User: The target is a ubiquitin-like domain-containing protein from Rotaria.

Target sequence: MYFLVLFEPTGERIIYQNEKPSETVTVKDLLEWITDRFHFETGTGEIGNRRLSLLYDNTELQLHWFLRDINIRFGATVKCAVIEG

Starting nanobody, numbered sequentially along the chain: EVQLQESGGGLVQAGGSLRLSCAASGSISSFDVLGWYRQAPGKQREVVAVIFRGGSTEYVDSVKGRFTISRDNAKNTVYLQMNSLKPEDTAVYYCNVQRNGRTITQEWGKGTLVTVSS

A model of the two together, with the target as the first chain:
């Protein structure tokens, strides 16, 4: 499964390449992959309570959803945005 | 850091063909994703085609069957063969390389203009 991710904190566009079958990857797994690859810190402190969320077609994706159930097409953009706590 | 230089853009009539080249200043064999993007005037930059390290390719639906991405690791060059060009393909075309190491890194070219006239 391959699709575009827009990482809003930096404006970077990347191609996500799933290393596991899409039926086993959740939105939470994708967020963890993004956080690790961009070295984005989440938590409280210097910059407040921040977390990342994924949006597709203006819908916030729920952490427990499996990617296979969202039907993300190549060329479509999944937006990774910072949300206040 | 790798520097990218696109070439091969220009003016072409509808139905024509162009081959874009993206010369890299270093090895491209270690990147996870090599790609072509385009940006038409007043529009957002969009992906056109990508080729993965393993050789698999993906294309946006609007170019499937007309465009072919390829790579030559010995020449550190990525290509986009564009056939059956249409006026809606008019855009600045950008080369991109992506590495999925501990940090995701990307490099962009400066772009090459493709104009397709009717």
């Amino acid at each position: 499964m391959y699709f575009l991710v827009l990482f809003e904190p930096t404006g970077e566009r990347i191609i996500y390449q799933n290393e596991k079958p899409s039926e086993t990857v959740t939105v939470k797994d994708l967020l963890e992959w993004i956080t690790d690859r961009f070295h984005f810190e989440t938590g409280t402190g210097e910059i407040g309570n921040r977390r990342l969320s994924l949006l597709y077609d203006n819908t916030e994706l729920q952490l427990h959803w499996f990617l296979r159930d969202i039907n993300i097409r190549f060329g479509a953009t999944v937006k990774c945005a910072v949300i206040e706590g | 850091e790798v520097q990218l230089q696109e070439s091969g853009g220009g003016l072409v009539q509808a139905g024509g063909s162009l081959r874009l080249s993206c010369a890299a200043s270093g090895s491209i064999s270690s990147f996870d994703v090599l790609g072509w993007y385009r940006q038409a005037p007043g529009k957002q930059r969009e992906v056109v085609a990508v080729i993965f390290r393993g050789g698999s390719t993906e294309y946006v639906d609007s170019v499937k069957g007309r465009f072919t991405i390829s790579r030559d690791n010995a020449k550190n060059t990525v290509y986009l063969q564009m056939n059956s060009l249409k006026p809606e393909d008019t855009a600045v075309y950008y080369c991109n390389v992506q590495r999925n190491g501990r940090t995701i890194t990307q490099e962009w070219g400066k772009g090459t203009l493709v104009t397709v006239s009717s």

Structures and outcomes alike are computed, with each effect judged from a predicted interface score and nothing measured in a lab.

What does Q106N do? This CDR3 glutamine hydrogen-bonds to the backbone of the target's R13.

Model: It is predicted to improve binding and becomes the working design. N106 keeps that bond, perhaps with less flexibility to give up because it is shorter.

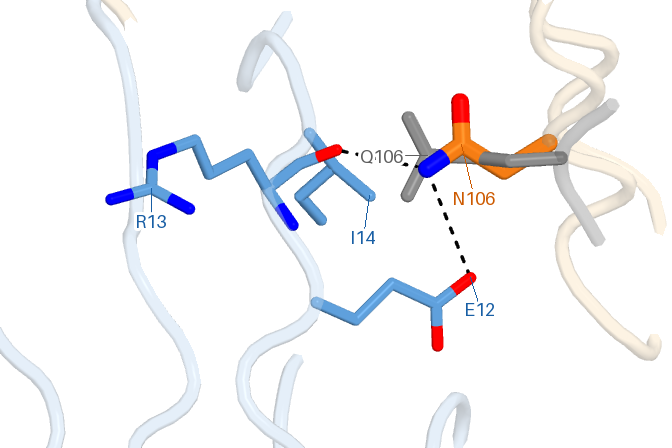
Q106N beside target E12, R13 and I14, with the old side chain gray, the new orange and target residues blue. Each close-up shows one of several predicted models, with close polar atoms joined by dashes; the description keeps to bonds found in a majority of the models.

User: What about I104F in CDR3? The isoleucine rests against target I14, W33 and R37.

Model: This mutant is superior by the score and is carried forward. F104 touches I14 and R37, whose nonpolar portions may suit a broad ring. The pose also shifts, letting nanobody framework residue Y37 hydrogen-bond to target Y2, so the benefit need not be local.

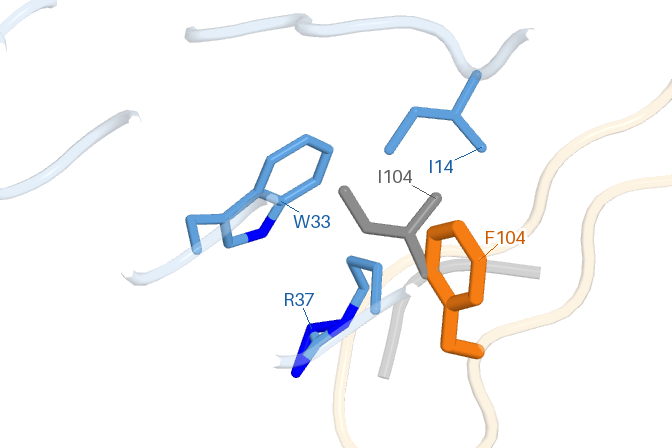
I104F near target I14, W33 and R37, with the old binder overlaid on the new pose.

User: And F104R, replacing the ring on target I14 and R37?

Model: It comes out behind in the prediction, so F104 stays. In a shifted pose, arginine forms a salt bridge with target D36 and a hydrogen bond to H39, but leaves I14. The polar gains apparently cannot repay the lost packing.

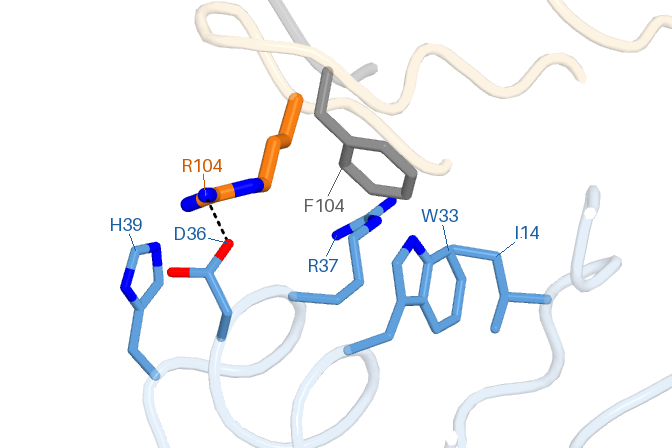
F104R with target I14, W33, D36, R37 and H39.

User: How does V33I/F52L fare? V33 in CDR1 touches target Q17, and F52 in CDR2 touches Y2 and Q17.

Model: The pair is predicted to improve binding, and both join the working design. I33 reaches target Y2 and I15, while L52 stays on Y2. Enlarging one hydrophobic side chain and shrinking the other may fit better, though their contributions cannot be separated.

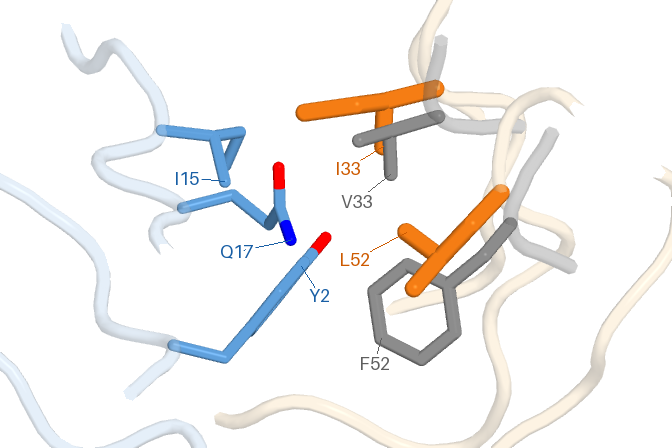
V33I/F52L near target Y2, I15 and Q17.

User: Q98 in CDR3 lies against target I15 and hydrogen-bonds to its backbone. What happens with Q98Y?

Model: The mutant is far inferior by the score, with no reliable placement on the target. A bulky ring probably cannot reproduce the amide's backbone bond.

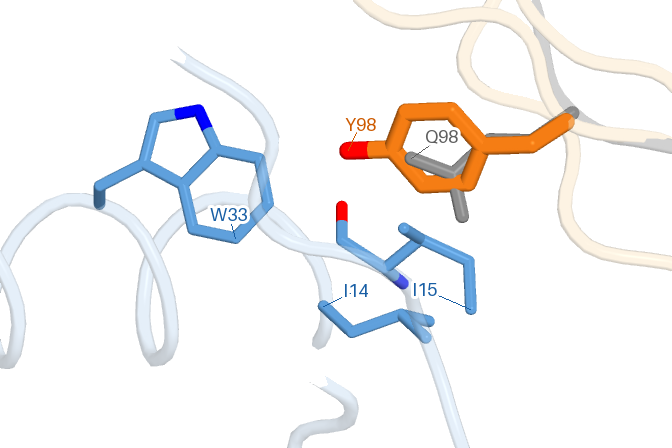
Q98Y overlaid on the earlier pose, near target I14, I15 and W33.

User: And N106D? The asparagine now sits against target I14.

Model: It falls far behind in the prediction, leaving the binding mode uncertain. Aspartate is similar in size but charged and unable to donate a side-chain hydrogen bond, which may matter beside the target's backbone.

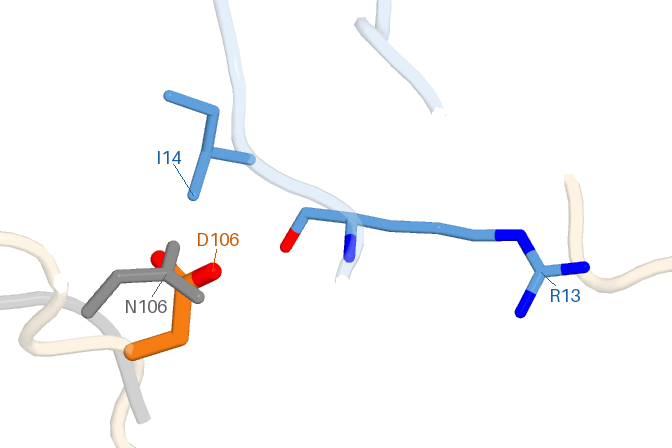
N106D beside target R13 and I14.

User: What about T57L, at a CDR2 position without lasting target contact?

Model: The score is about level, so T57 stays. Leucine finds no consistent partner either, which probably explains the indifference.

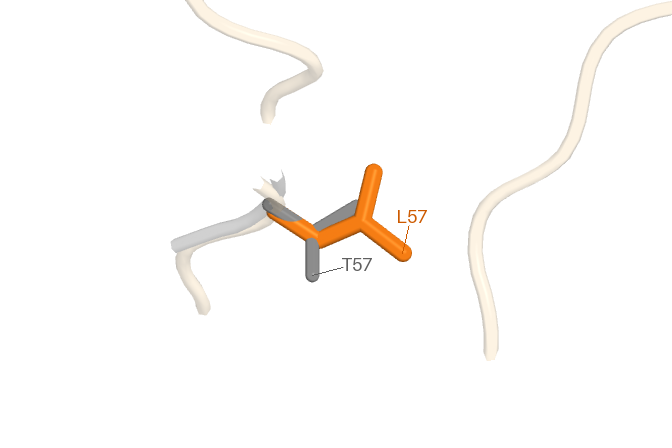
T57L, with no target residue close enough to draw.

User: Consider I33V/V50A/Y59G/F104M. I33 touches target Y2 and I15, V50 touches Y2, Y59 grazes F74, and F104 covers I14 and R37.

Model: This is predicted to impair binding severely, and no dependable pose emerges. Trimming several hydrophobic contacts may leave too little packing, but no single change can be blamed.

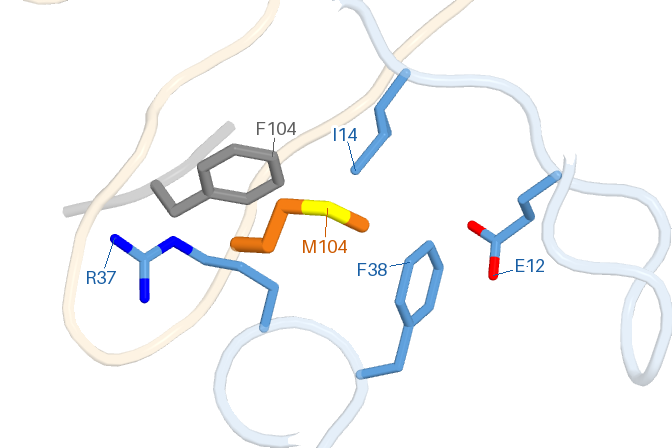
F104M near target E12, I14, R37 and F38.

User: And V50F/Y59F/F104Y/N106S? V50 meets target Y2, Y59 skims F74, F104 meets I14 and R37, and N106 meets I14.

Model: It is far inferior by the score and cannot be placed with confidence. Crowding at 50 or loss of the amide at 106 could contribute, but neither is isolated.

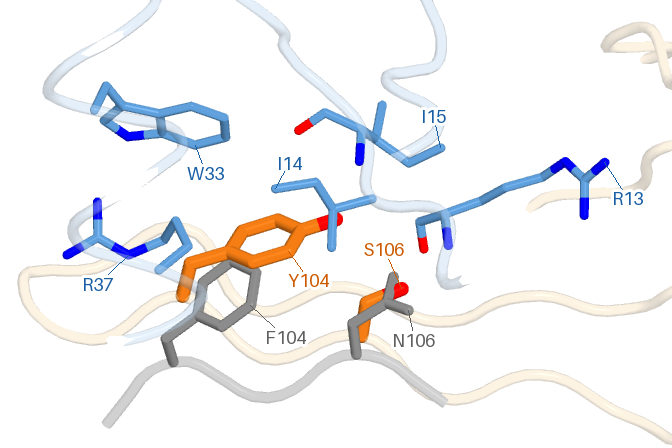
F104Y/N106S overlaid on the earlier pose, near target R13, I14 and R37.

User: What of F31R/T103G/F104I/N106Q? F31 and T103 have no stable contacts, F104 and N106 share target I14, and F104 also touches R37.

Model: The mutant comes out behind in the prediction. The pose moves, and I104 bonds to target R37 through its backbone but loses I14. Q106 bonds to R13's backbone again. Undoing two earlier gains plausibly explains the setback, though the other changes may contribute.

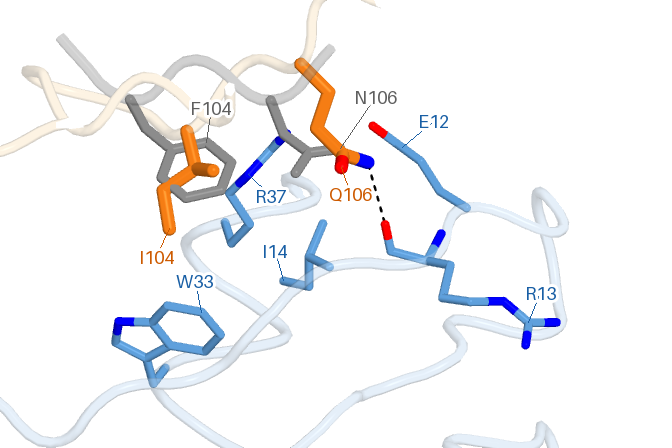
F104I/N106Q near target R13, I14, W33 and R37.

User: What does F104W do to the position on target I14 and R37?

Model: Predicted binding is essentially unchanged, and F104 is retained. Tryptophan covers the same two residues, suggesting that either ring serves and extra size adds little.

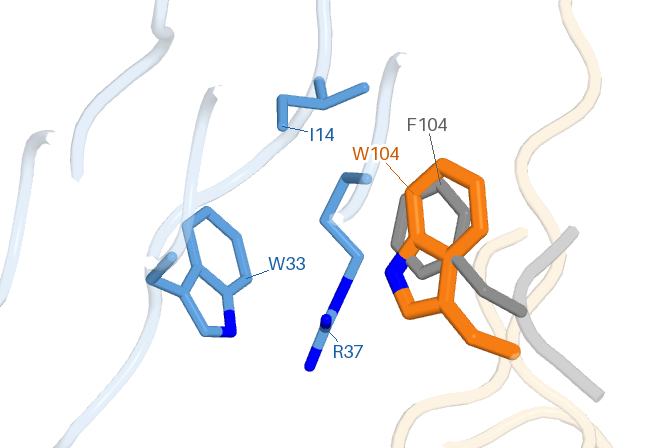
F104W beside target I14, W33 and R37.

User: How about V50R/L52I/N100Q/N106K? V50 and L52 lie on target Y2, N100 has no regular partner, and N106 touches I14.

Model: A large impairment of binding is predicted, with no trustworthy pose. Long, charged side chains may be unwelcome at these packed sites, although the cause remains unresolved.

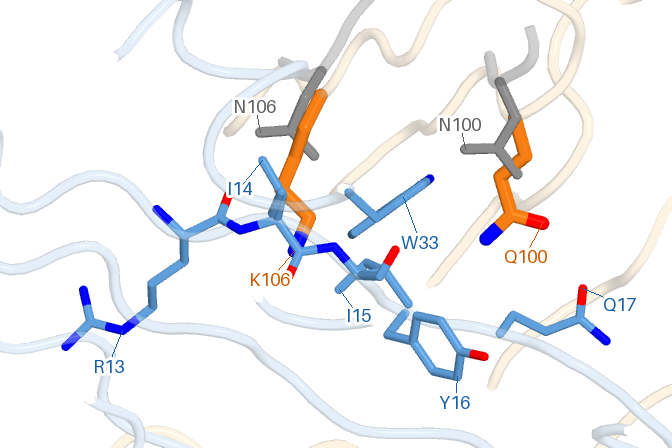
N100Q/N106K overlaid on the earlier pose, near target R13, I14, Q17 and W33.

User: And R53K/T57L/E58D/T103G? Of these, only E58 in CDR2 has a steady contact, with target F74.

Model: It comes out ahead in the prediction, and all four enter the working design. K53 forms a salt bridge with target E19 and bonds through its backbone to Q17. D58 packs against Y2 and hydrogen-bonds to it, while nanobody Y37 loses its bond there. L57 and G103 make no lasting contact. The new polar pairings may explain the gain, but credit cannot be assigned to one change.

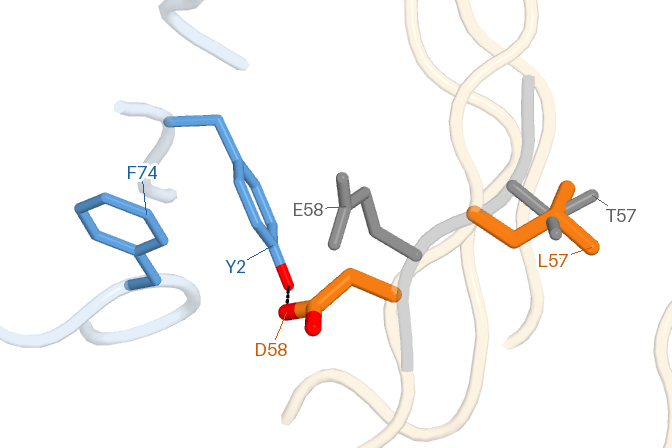
T57L/E58D, shown with target Y2 and F74.

User: What about F104L, where the ring still spans target I14 and R37?

Model: This mutant is far inferior by the score. Leucine keeps R37 but misses I14, suggesting that hydrophobicity alone is insufficient and an aromatic ring fits better.

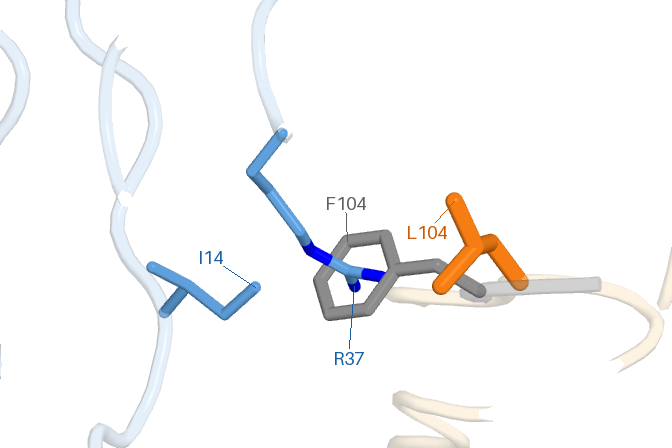
F104L beside target I14 and R37.

User: L52 touches target Y2 and Q17. How does L52E do?

Model: It is predicted to impair binding. Glutamate hydrogen-bonds to Q17 but leaves Y2, and the nanobody's K53 and D58 lose their hydrogen bonds to those residues. Nonpolar packing here seems to support the neighboring polar contacts.

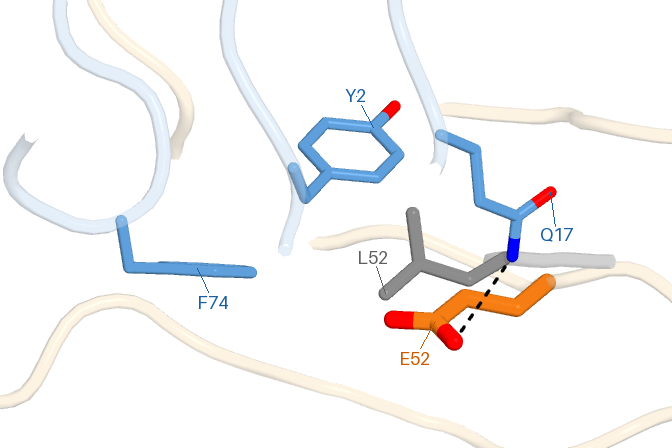
L52E near target Y2, Q17 and F74.

User: And L52M/D58S? L52 lies on target Y2 and Q17, and D58 bonds to Y2.

Model: The pair finishes behind in the prediction. M52 keeps both contacts and adds target F74, while S58 trades Y2 for F74. Losing the aspartate's hydrogen bond is a plausible cause, though methionine may share responsibility.

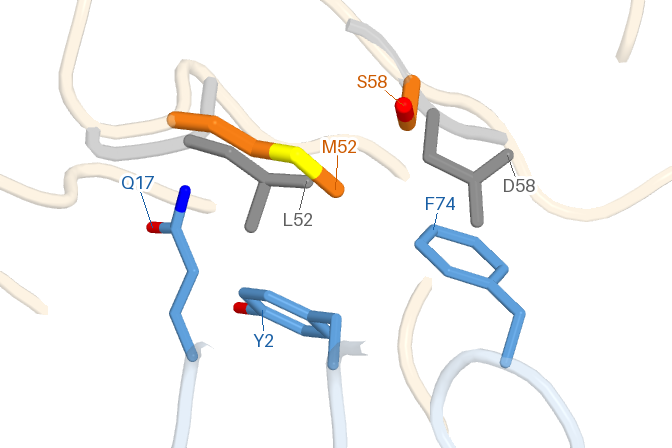
L52M/D58S near target Y2, Q17 and F74.

User: What happens with N100R/N106D? N100 brushes target E19, W33 and R37, and N106 touches I14.

Model: It is far inferior by the score, without a credible pose. N106D alone did the same earlier, so it may suffice to explain this, leaving N100R's effect unknown.

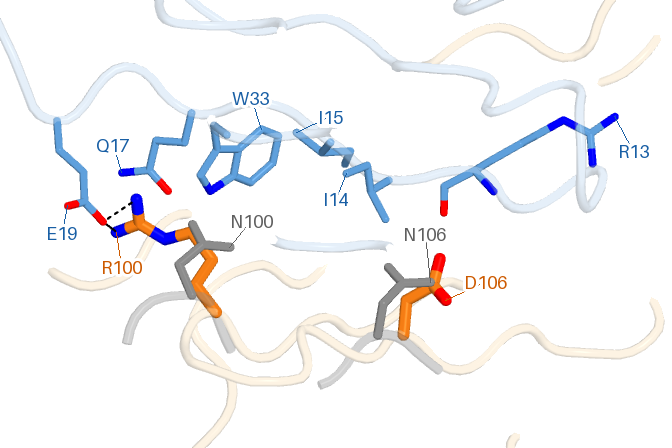
N100R/N106D near target R13, I14, E19 and W33.

User: And K53R? The lysine pairs with target E19, and its backbone bonds to Q17.

Model: The prediction is roughly a tie, so K53 stays. Arginine preserves both interactions, suggesting that either positive residue works and that R53K was not the main source of the earlier gain.

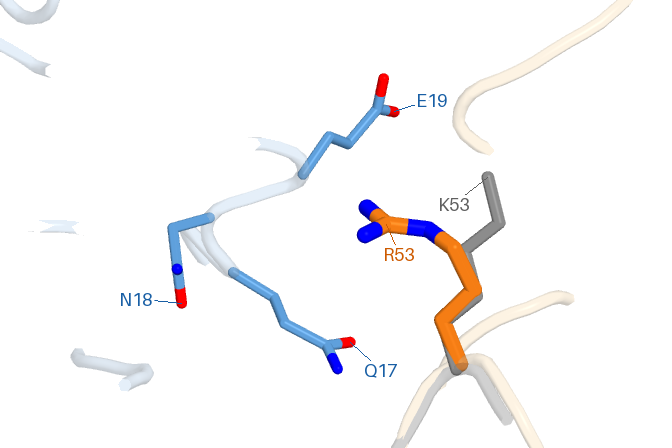
K53R beside target Q17, N18 and E19.

User: Which design is best overall, and what does this target want?

Model: The best carries V33I/F52L/R53K/T57L/E58D/T103G/I104F/Q106N. It is far superior to the start by the score, with a confidently predicted interface.

Its sequence: EVQLQESGGGLVQAGGSLRLSCAASGSISSFDILGWYRQAPGKQREVVAVILKGGSLDYVDSVKGRFTISRDNAKNTVYLQMNSLKPEDTAVYYCNVQRNGRGFTNEWGKGTLVTVSS

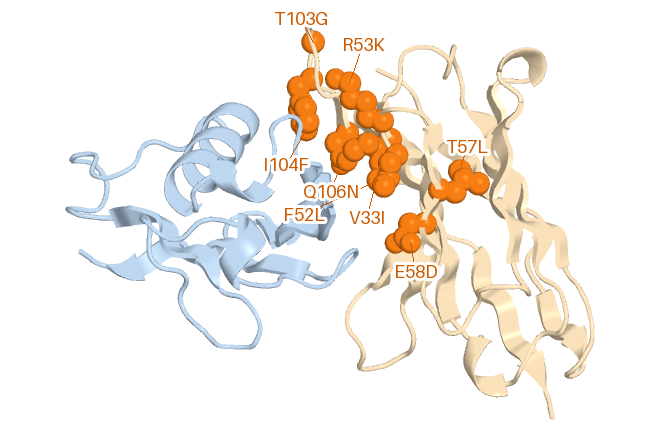
The final complex, with the target pale blue, the nanobody pale orange and changed side chains as orange spheres.

The predictions favor an aromatic F or W at nanobody position 104, spanning target I14 and R37. They favor neutral amides along the same target strand: Q98 bonding to I15's backbone and N106 against I14.

Around target Y2 and I15, they favor medium-sized hydrophobic residues, namely I33, V50 and L52, supported by framework Y37 and V47. Framework W108 adds a bond to target R13's backbone. Nearby, D58 bonds to target Y2, and K or R at 53 pairs with E19, though the separate value of these pairings is uncertain. Position 57 accepts T or L.

The predictions argue against tyrosine at 98, negative charge at 52 or 106, and leucine, isoleucine or arginine at 104. A new hydrogen bond or salt bridge appears to be a poor trade when it costs packing on target I14 or Y2.